The target is an acyl carrier protein from Streptomycetaceae.

Target sequence: MSATRSGVELSPERKAQVKEIVCEVLEVDPAEVLDSTLFIEELDADSLRTIEMLAGLERTLGIDLAEAPIEGMVNLDGVYAVVAESEAK

Starting nanobody binder, numbered sequentially along the chain: QVQLVETGGGLVQAGGSLRLSCAASGRPFSKIIMAWFRQAPGTEREFVALILQGFPPDYADSVKGRFVISRDNDKNMAYLQMNSLKSEDTAIYYCGAINLSDFGSLSPGLEGWYWGQGTQVTVSS

Predicted starting complex, target first:
Amino acid sequence: MSATRSGVELSPERKAQVKEIVCEVLEVDPAEVLDSTLFIEELDADSLRTIEMLAGLERTLGIDLAEAPIEGMVNLDGVYAVVAESEAK
Amino acid sequence: QVQLVETGGGLVQAGGSLRLSCAASGRPFSKIIMAWFRQAPGTEREFVALILQGFPPDYADSVKGRFVISRDNDKNMAYLQMNSLKSEDTAIYYCGAINLSDFGSLSPGLEGWYWGQGTQVTVSS
Repeated sequence: MSATRSGVELSPERKAQVKEIVCEVLEVDPAEVLDSTLFIEELDADSLRTIEMLAGLERTLGIDLAEAPIEGMVNLDGVYAVVAESEAK
Repeated sequence: QVQLVETGGGLVQAGGSLRLSCAASGRPFSKIIMAWFRQAPGTEREFVALILQGFPPDYADSVKGRFVISRDNDKNMAYLQMNSLKSEDTAIYYCGAINLSDFGSLSPGLEGWYWGQGTQVTVSS
């Protein structure tokens, strides 16, 4: 059922890949990051770092975030949702 | 494919304000980051501020609290409101734009950026 869009949640393995990319760009220890941890407020990531993360996700995962609702990508849960929607296309 | 034109530079007294404008034309396929950089004689081009729709703006430490970047997507414009200007703010200010997918670094070798011709800002004491 991999061709079905919308409502598909990332597999645990895919979430791990996304988390690795995000934590590498933000230069944080993945063990200290929960899915709900806010990048800016709790990890002291500035907007530049957050934007670098988005660019890295597009390049590494080969996804198109151009029309994604990126305003909600303030923690890993938000990133997972956007990546899942983009990959369902 | 993106063309950028800066306006609003000039001579201003220290402590004063200026507002720079950047008109963008062309149509990128992806989300676009707009930014201001500046360069004083004998120095490297220096990041000042950037903005991506949906995210808080980011600023260089030297201008934080004094400068405000904004954009008007309907008019394809970016703005830099510069307050409490100091003599060390004297520089040519460049508007830059880059697609999100091409964004990697603010360091030298700013590959993938589109640039305007620059506008001179001079702050007199």

All structures and outcomes here come from computed predictions, and no affinity has been measured.

The first variant is P57A/S105V. The binder's Pro57, in CDR2, only grazes target Ser47, and its Ser105, in CDR3, has no stable partner. Predicted binding is essentially unchanged, so the starting design remains the parent sequence. Ala57 still grazes Ser47, and Val105 brushes target Glu52 and Arg59. Elsewhere, binder Ser30 gains a hydrogen bond to target Glu67, while binder Leu106 leaves target Leu48.

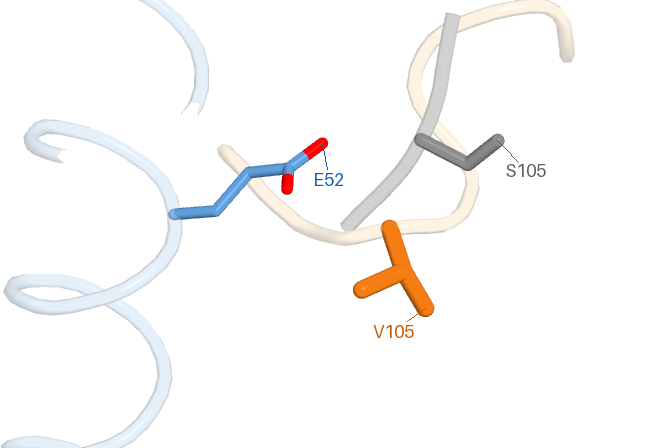
S105V near target Glu52, with the old side chain in gray, the new one in orange and target residues in blue. Here and below, any dashes link polar atoms that lie close in one sampled model; the text follows the consensus of the predictions, so the two can differ.

P56L/S105V pairs the same valine with a substitution at CDR2's Pro56, which rests on target Ile40 and hydrogen-bonds through its backbone to target Ser47. The pair is predicted to diminish binding and is dropped. No reliable binding arrangement emerges. Since Val105 was tolerated before, Leu56 may sit poorly in this version of the loop, though the contacts do not show why.

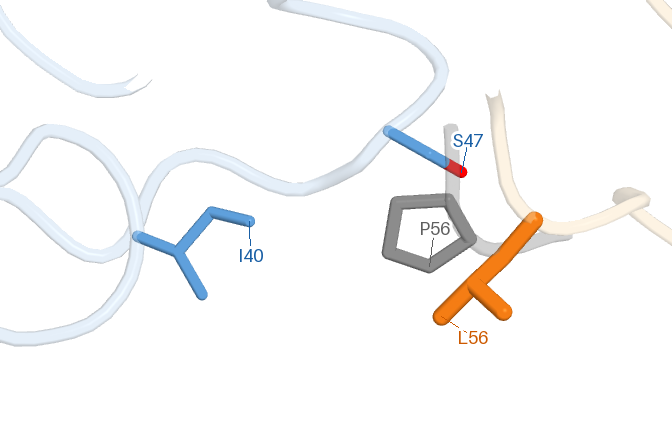
P56L with target Ile40 and Ser47.

L100D/S101Y alters neighbors in CDR3: Leu100 lies against target Leu54 and Ala55, and Ser101 lightly touches target Glu58 and Arg59. The prediction is for diminished binding. The model cannot place this variant with confidence. Burying aspartate against a nonpolar helix face would cost it its water without supplying a partner, but the bulky tyrosine could also contribute.

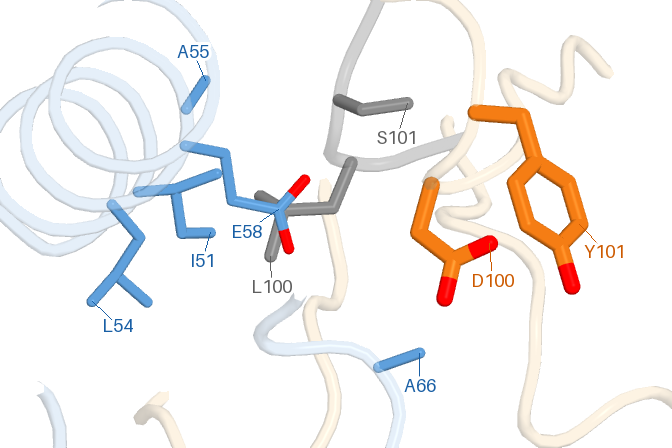
L100D/S101Y laid onto the parent's pose, near target Leu54, Ala55 and Glu58.

In K31L/F103Q, the CDR1 residue replaced, Lys31, touches target Ala66 and Ile70. CDR3's Phe103 covers target Leu48, Ile51, Glu52 and Ala55, and its backbone hydrogen-bonds to target Arg59. This variant is predicted to diminish binding. Its pose is uncertain. Polar glutamine probably cannot replace the broad ring, although the substitutions are not separated here.

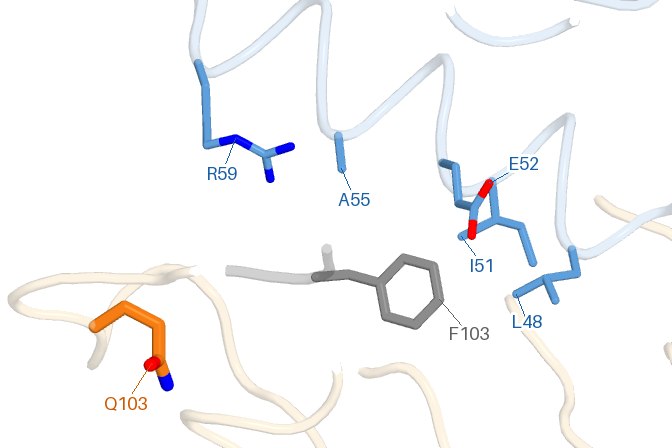
F103Q laid onto the parent's pose, with target Leu48, Ile51, Glu52, Ala55 and Arg59.

S30R/L106S replaces CDR1's Ser30, which meets target Ala66, and CDR3's Leu106, which meets target Leu48. Binding is predicted to stay about level, and the parent sequence stands. Arg30 forms a salt bridge with target Glu67, Ser106 has no lasting contact, and binder Ser101 gains a backbone hydrogen bond to target Arg59. The gains and the loss may cancel, or each may matter little.

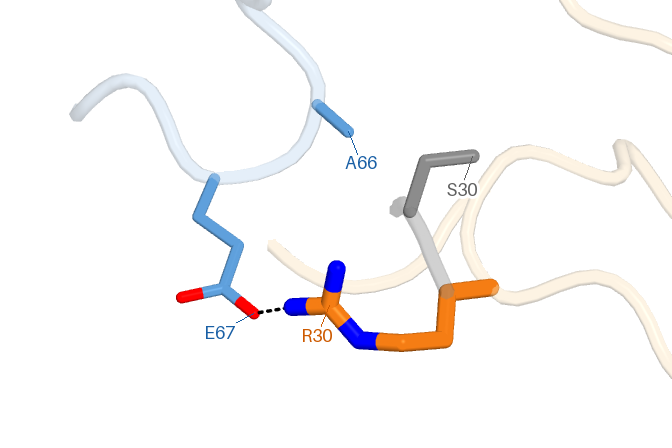
S30R with target Ala66 and Glu67.

I33E acts alone on CDR1's Ile33, which leans against target Ile51. It is predicted to diminish binding. The complex has no dependable pose, plausibly because a carboxylate now faces a hydrocarbon side chain that can neither hydrogen-bond to it nor balance its charge.

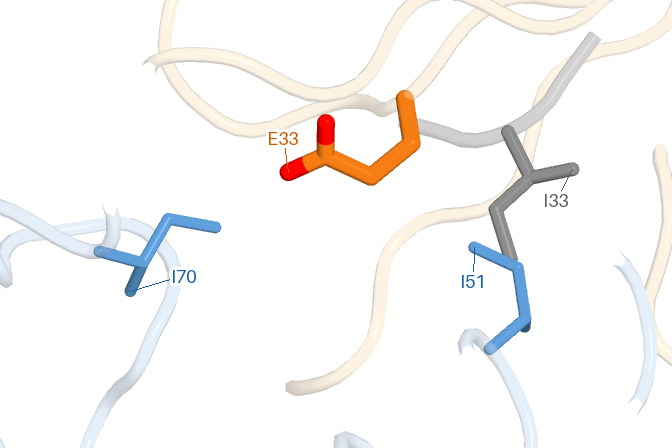
I33E with target Ile51 and Ile70.

L50M changes a CDR2 leucine that only just reaches target Leu48 and Ile51. Predicted binding hardly moves, and the methionine is not kept. Met50 settles against both residues, and binder Ser101 gains its backbone hydrogen bond to target Arg59. A flexible nonpolar chain seems to fit, but added contact need not bring an advantage.

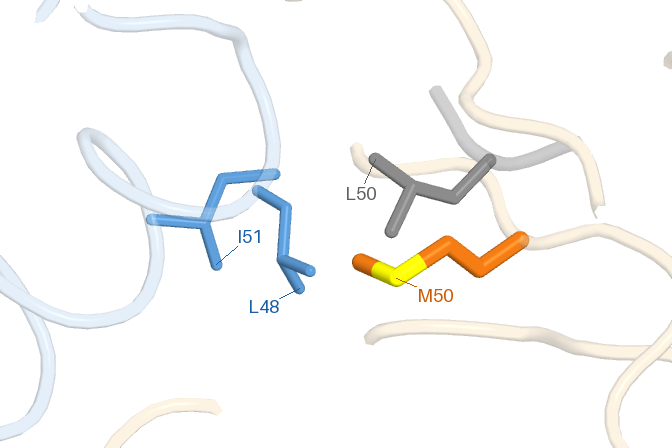
L50M with target Leu48 and Ile51.

L52V/L106W shortens CDR2's Leu52, which sits on target Ile51 and Ile70, and enlarges Leu106, beside target Leu48. Diminished binding is predicted. With no trustworthy pose, the cause is open: valine may fall short of the isoleucines, tryptophan may crowd its neighbors, or both.

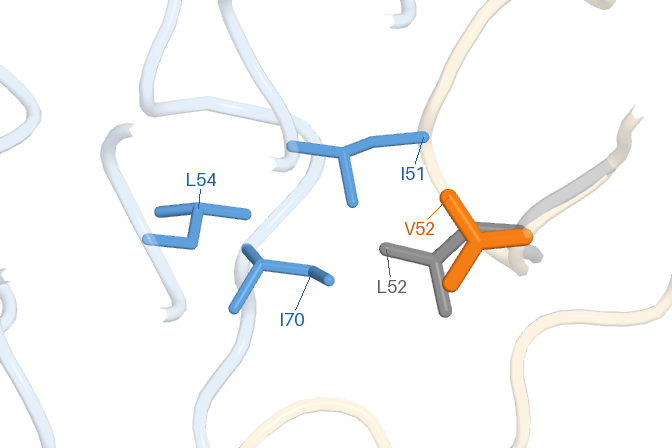
L52V laid onto the parent's pose, with target Ile51, Leu54 and Ile70.

K31L now appears alone, replacing the lysine that touches target Ala66 and Ile70. It is predicted to leave binding about the same and is not adopted. Leu31 keeps only the Ala66 contact. Because this parent tolerates the leucine, F103Q becomes the likely cause of the earlier pair's decline.

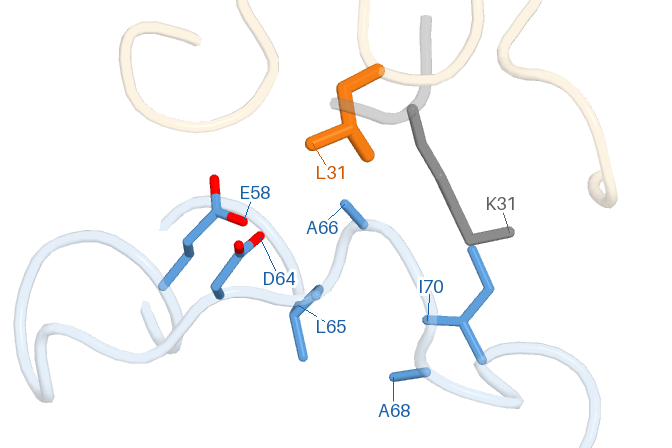
K31L with nearby target residues, including Asp64, Ala66 and Ile70.

P57A/D58H changes adjacent CDR2 residues. Pro57 skims target Ser47, while Asp58 touches target Leu48 and lies close to the similarly negative target Asp46. The pair is predicted to boost binding and becomes the parent sequence. Ala57 makes a backbone hydrogen bond to Ser47, and His58 keeps the Leu48 contact. Histidine probably relieves the charge repulsion, and alanine supplies the backbone NH that proline lacks. P57A brought no gain alongside S105V, which suggests that His58 matters, alone or in combination.

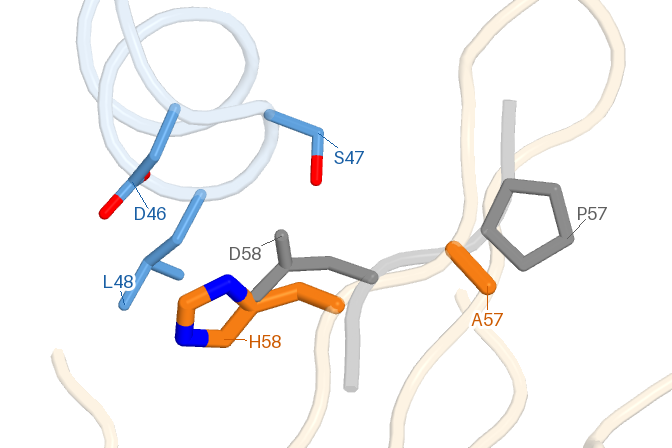
P57A/D58H with target Asp46, Ser47 and Leu48.

L100M/L106M puts methionine in place of the CDR3 leucines that meet target Leu54 and Ala55, and target Leu48, respectively. The result is a predicted drop in binding. Met100 keeps Leu54 but trades Ala55 for target Leu65, and Met106 has no stable contact. Shape may therefore matter as well as hydrophobicity, with branched leucine fitting better at one or both sites.

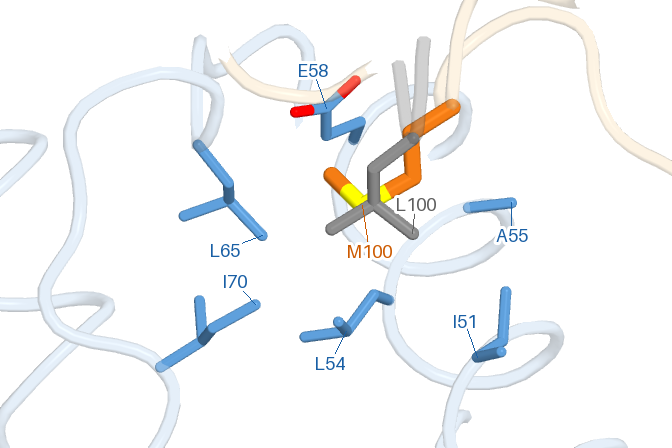
L100M with nearby target residues, including Leu54, Ala55 and Leu65.

P56L/F103R replaces Pro56, now resting on and hydrogen-bonded to target Ser47, and Phe103, spread across the target helix from Leu48 to Ala55. It is predicted to diminish binding sharply. No credible pose is found. Arginine would bring charge onto a largely nonpolar patch near target Arg59, an explanation consistent with the F103Q result, but this variant cannot apportion the loss.

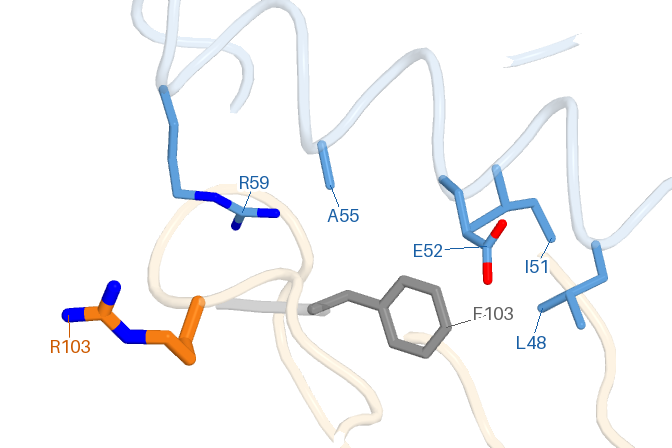
F103R laid onto the parent's pose, with target Leu48, Ile51, Glu52, Ala55 and Arg59.

L52T/H58N substitutes small polar residues for Leu52, on target Ile51 and Ile70, and His58, on target Leu48. Together they are predicted to diminish binding. Thr52 has no persistent contact, and Asn58 hydrogen-bonds to target Ser47 instead of lying against Leu48. The new bond apparently does not repay the lost packing.

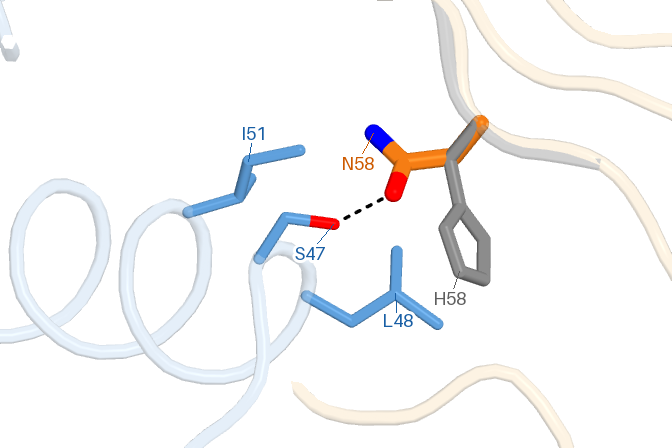
H58N with target Ser47, Leu48 and Ile51, the parent binder laid onto the new pose.

L100E changes only the leucine against target Leu54 and Ala55. Predicted binding falls steeply. The variant cannot be positioned reliably. This isolates what L100D/S101Y suggested: the site disfavors an acid, probably because it is nonpolar and target Glu58 is nearby.

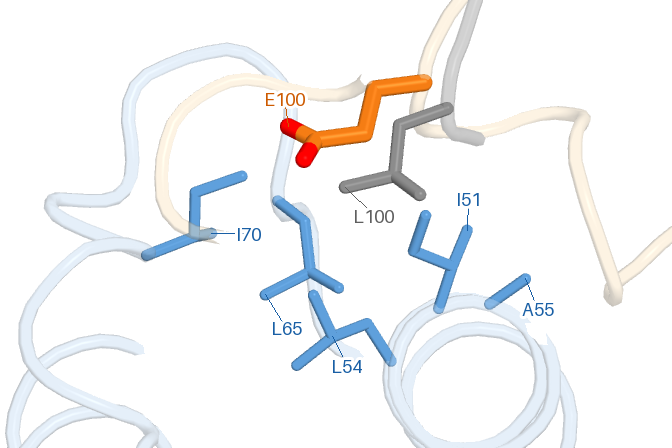
L100E laid onto the parent's pose, with target residues including Ile51, Leu54 and Ala55.

L50Y places an aromatic ring where Leu50 faintly touches target Leu48 and Ile51. It is predicted to diminish binding. Tyr50 lies against Leu48 but does not engage Ile51. Methionine reached both in the earlier parent, so the rigid ring may suit this space less well than an aliphatic chain.

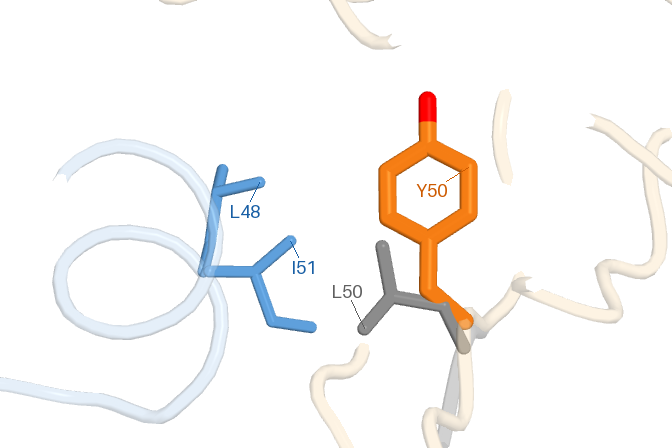
L50Y with target Leu48 and Ile51.

P56L is next tried alone, removing the proline that contacts target Ser47. The substitution is predicted to boost binding and joins P57A/D58H in the parent sequence. Leu56 spreads over target Ser47, Thr50, Ile51 and Ile70. Binder Ser30 now touches and hydrogen-bonds to target Glu67, binder Gln53 bonds to the backbone of target Ala66, and binder Phe55 leaves target Leu54. Leucine seems to fill a mostly nonpolar surface that proline did not cover. Arg103 thus likely caused the P56L/F103R loss, while the P56L/S105V result suggests that Leu56 may depend on having Ala57 and His58 beside it.

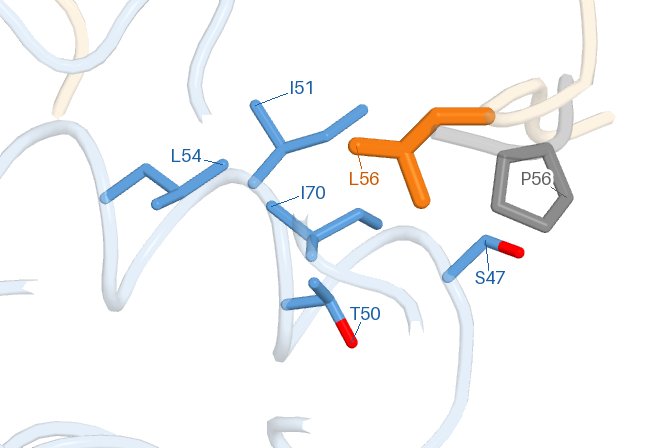
P56L with target Ser47, Thr50, Ile51, Leu54 and Ile70, the previous parent laid onto the new pose.

F55L/S105V replaces CDR2's Phe55, which now rests on target Ile70, and the unpartnered Ser105. No real change in binding is predicted, and neither substitution is retained. Leu55 merely brushes target Ser47 and Glu71, and Val105 brushes target Arg59. The ring may be dispensable now that Leu56 also covers Ile70.

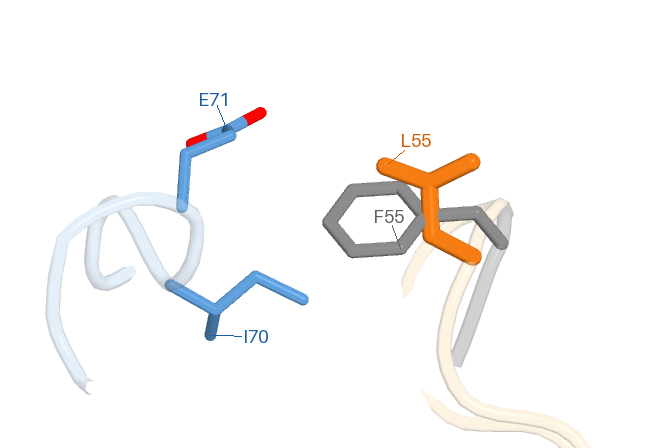
F55L with target Ile70 and Glu71.

K31L returns in the current parent, where Lys31 contacts target Ala66. Here it is predicted to diminish binding. Leu31 has no stable partner, and the binder's Ser30 and Gln53 lose their links to target Glu67 and Ala66. New contacts, from binder Ile32, Leu50 and His58 to target Ala66, Ile51 and Ser47 respectively, seem not to compensate. Lysine may support a polar network that the starting design lacked, which would explain why the same substitution was once neutral.

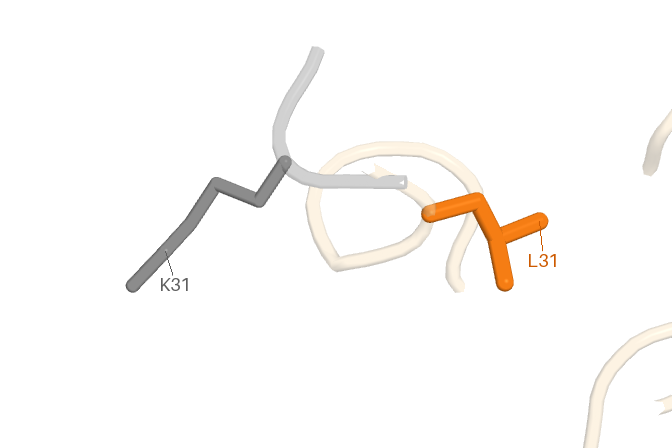
K31L, with the parent binder laid onto the new pose and no target residue close enough to draw.

P28G/G54P removes a proline from CDR1 and adds one to CDR2, at positions with no consistent target contact. The pair is predicted to boost binding and is carried forward. Neither new residue engages the target, although binder Leu52 gains contact with target Ala66. The contacts explain little. Altered loop shape or flexibility is plausible, and neither substitution can be credited alone.

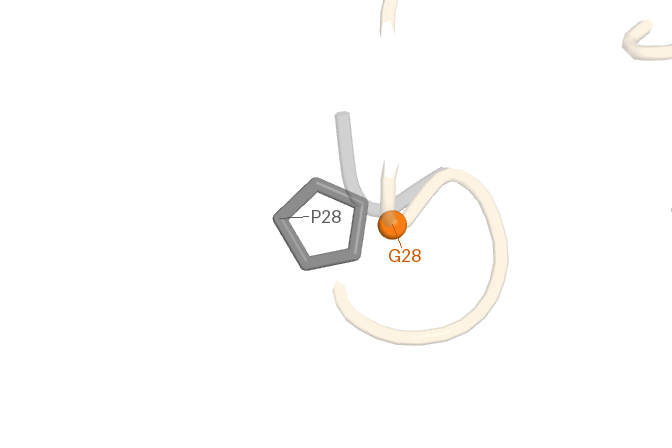
P28G, with no target residue close enough to draw.

The best design overall is P28G/G54P/P56L/P57A/D58H. It is predicted to bind far better than the start, and its interface is modelled with confidence.

Final sequence: QVQLVETGGGLVQAGGSLRLSCAASGRGFSKIIMAWFRQAPGTEREFVALILQPFLAHYADSVKGRFVISRDNDKNMAYLQMNSLKSEDTAIYYCGAINLSDFGSLSPGLEGWYWGQGTQVTVSS

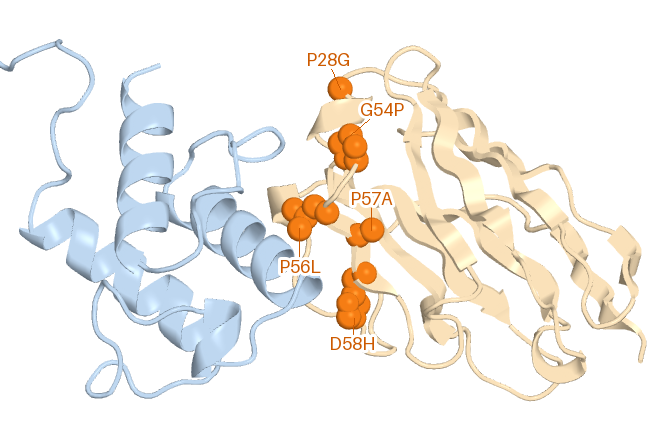
The whole final complex, with the target in pale blue, the binder in pale orange and side chains that differ from the start as orange spheres.

The predictions favor a binder that covers the target's nonpolar surface at Leu48, Ile51, Leu54, Ala55 and Ile70. On the binder, that means an aromatic ring at 103, leucine at 100, and aliphatic side chains with enough reach at 33, 52 and 56. Binder Leu106 adds contact with target Leu48, though it appears less critical. Near target Asp46 and Ser47, the favored combination is a free backbone NH at binder position 57 and a nonacidic residue at 58 that still lies against Leu48, as histidine does.

Around the edge, the predictions favor polar partners. Binder Ser30 bonds to target Glu67, Lys31 forms a salt bridge with target Asp64, Gln53 bonds to the backbone of target Ala66 and Ala68, and the backbones of binder Ser101 and Phe103 bond to target Arg59. Glycine at binder position 28 and proline at 54 are favored as a pair.

The predictions argue against acids at binder positions 33 and 100 and tyrosine at 50, and probably against polar or charged residues at 103 and shorter ones at 52. They also favor keeping Lys31 once the polar network has formed, since a substitution's effect can change with the sequence around it.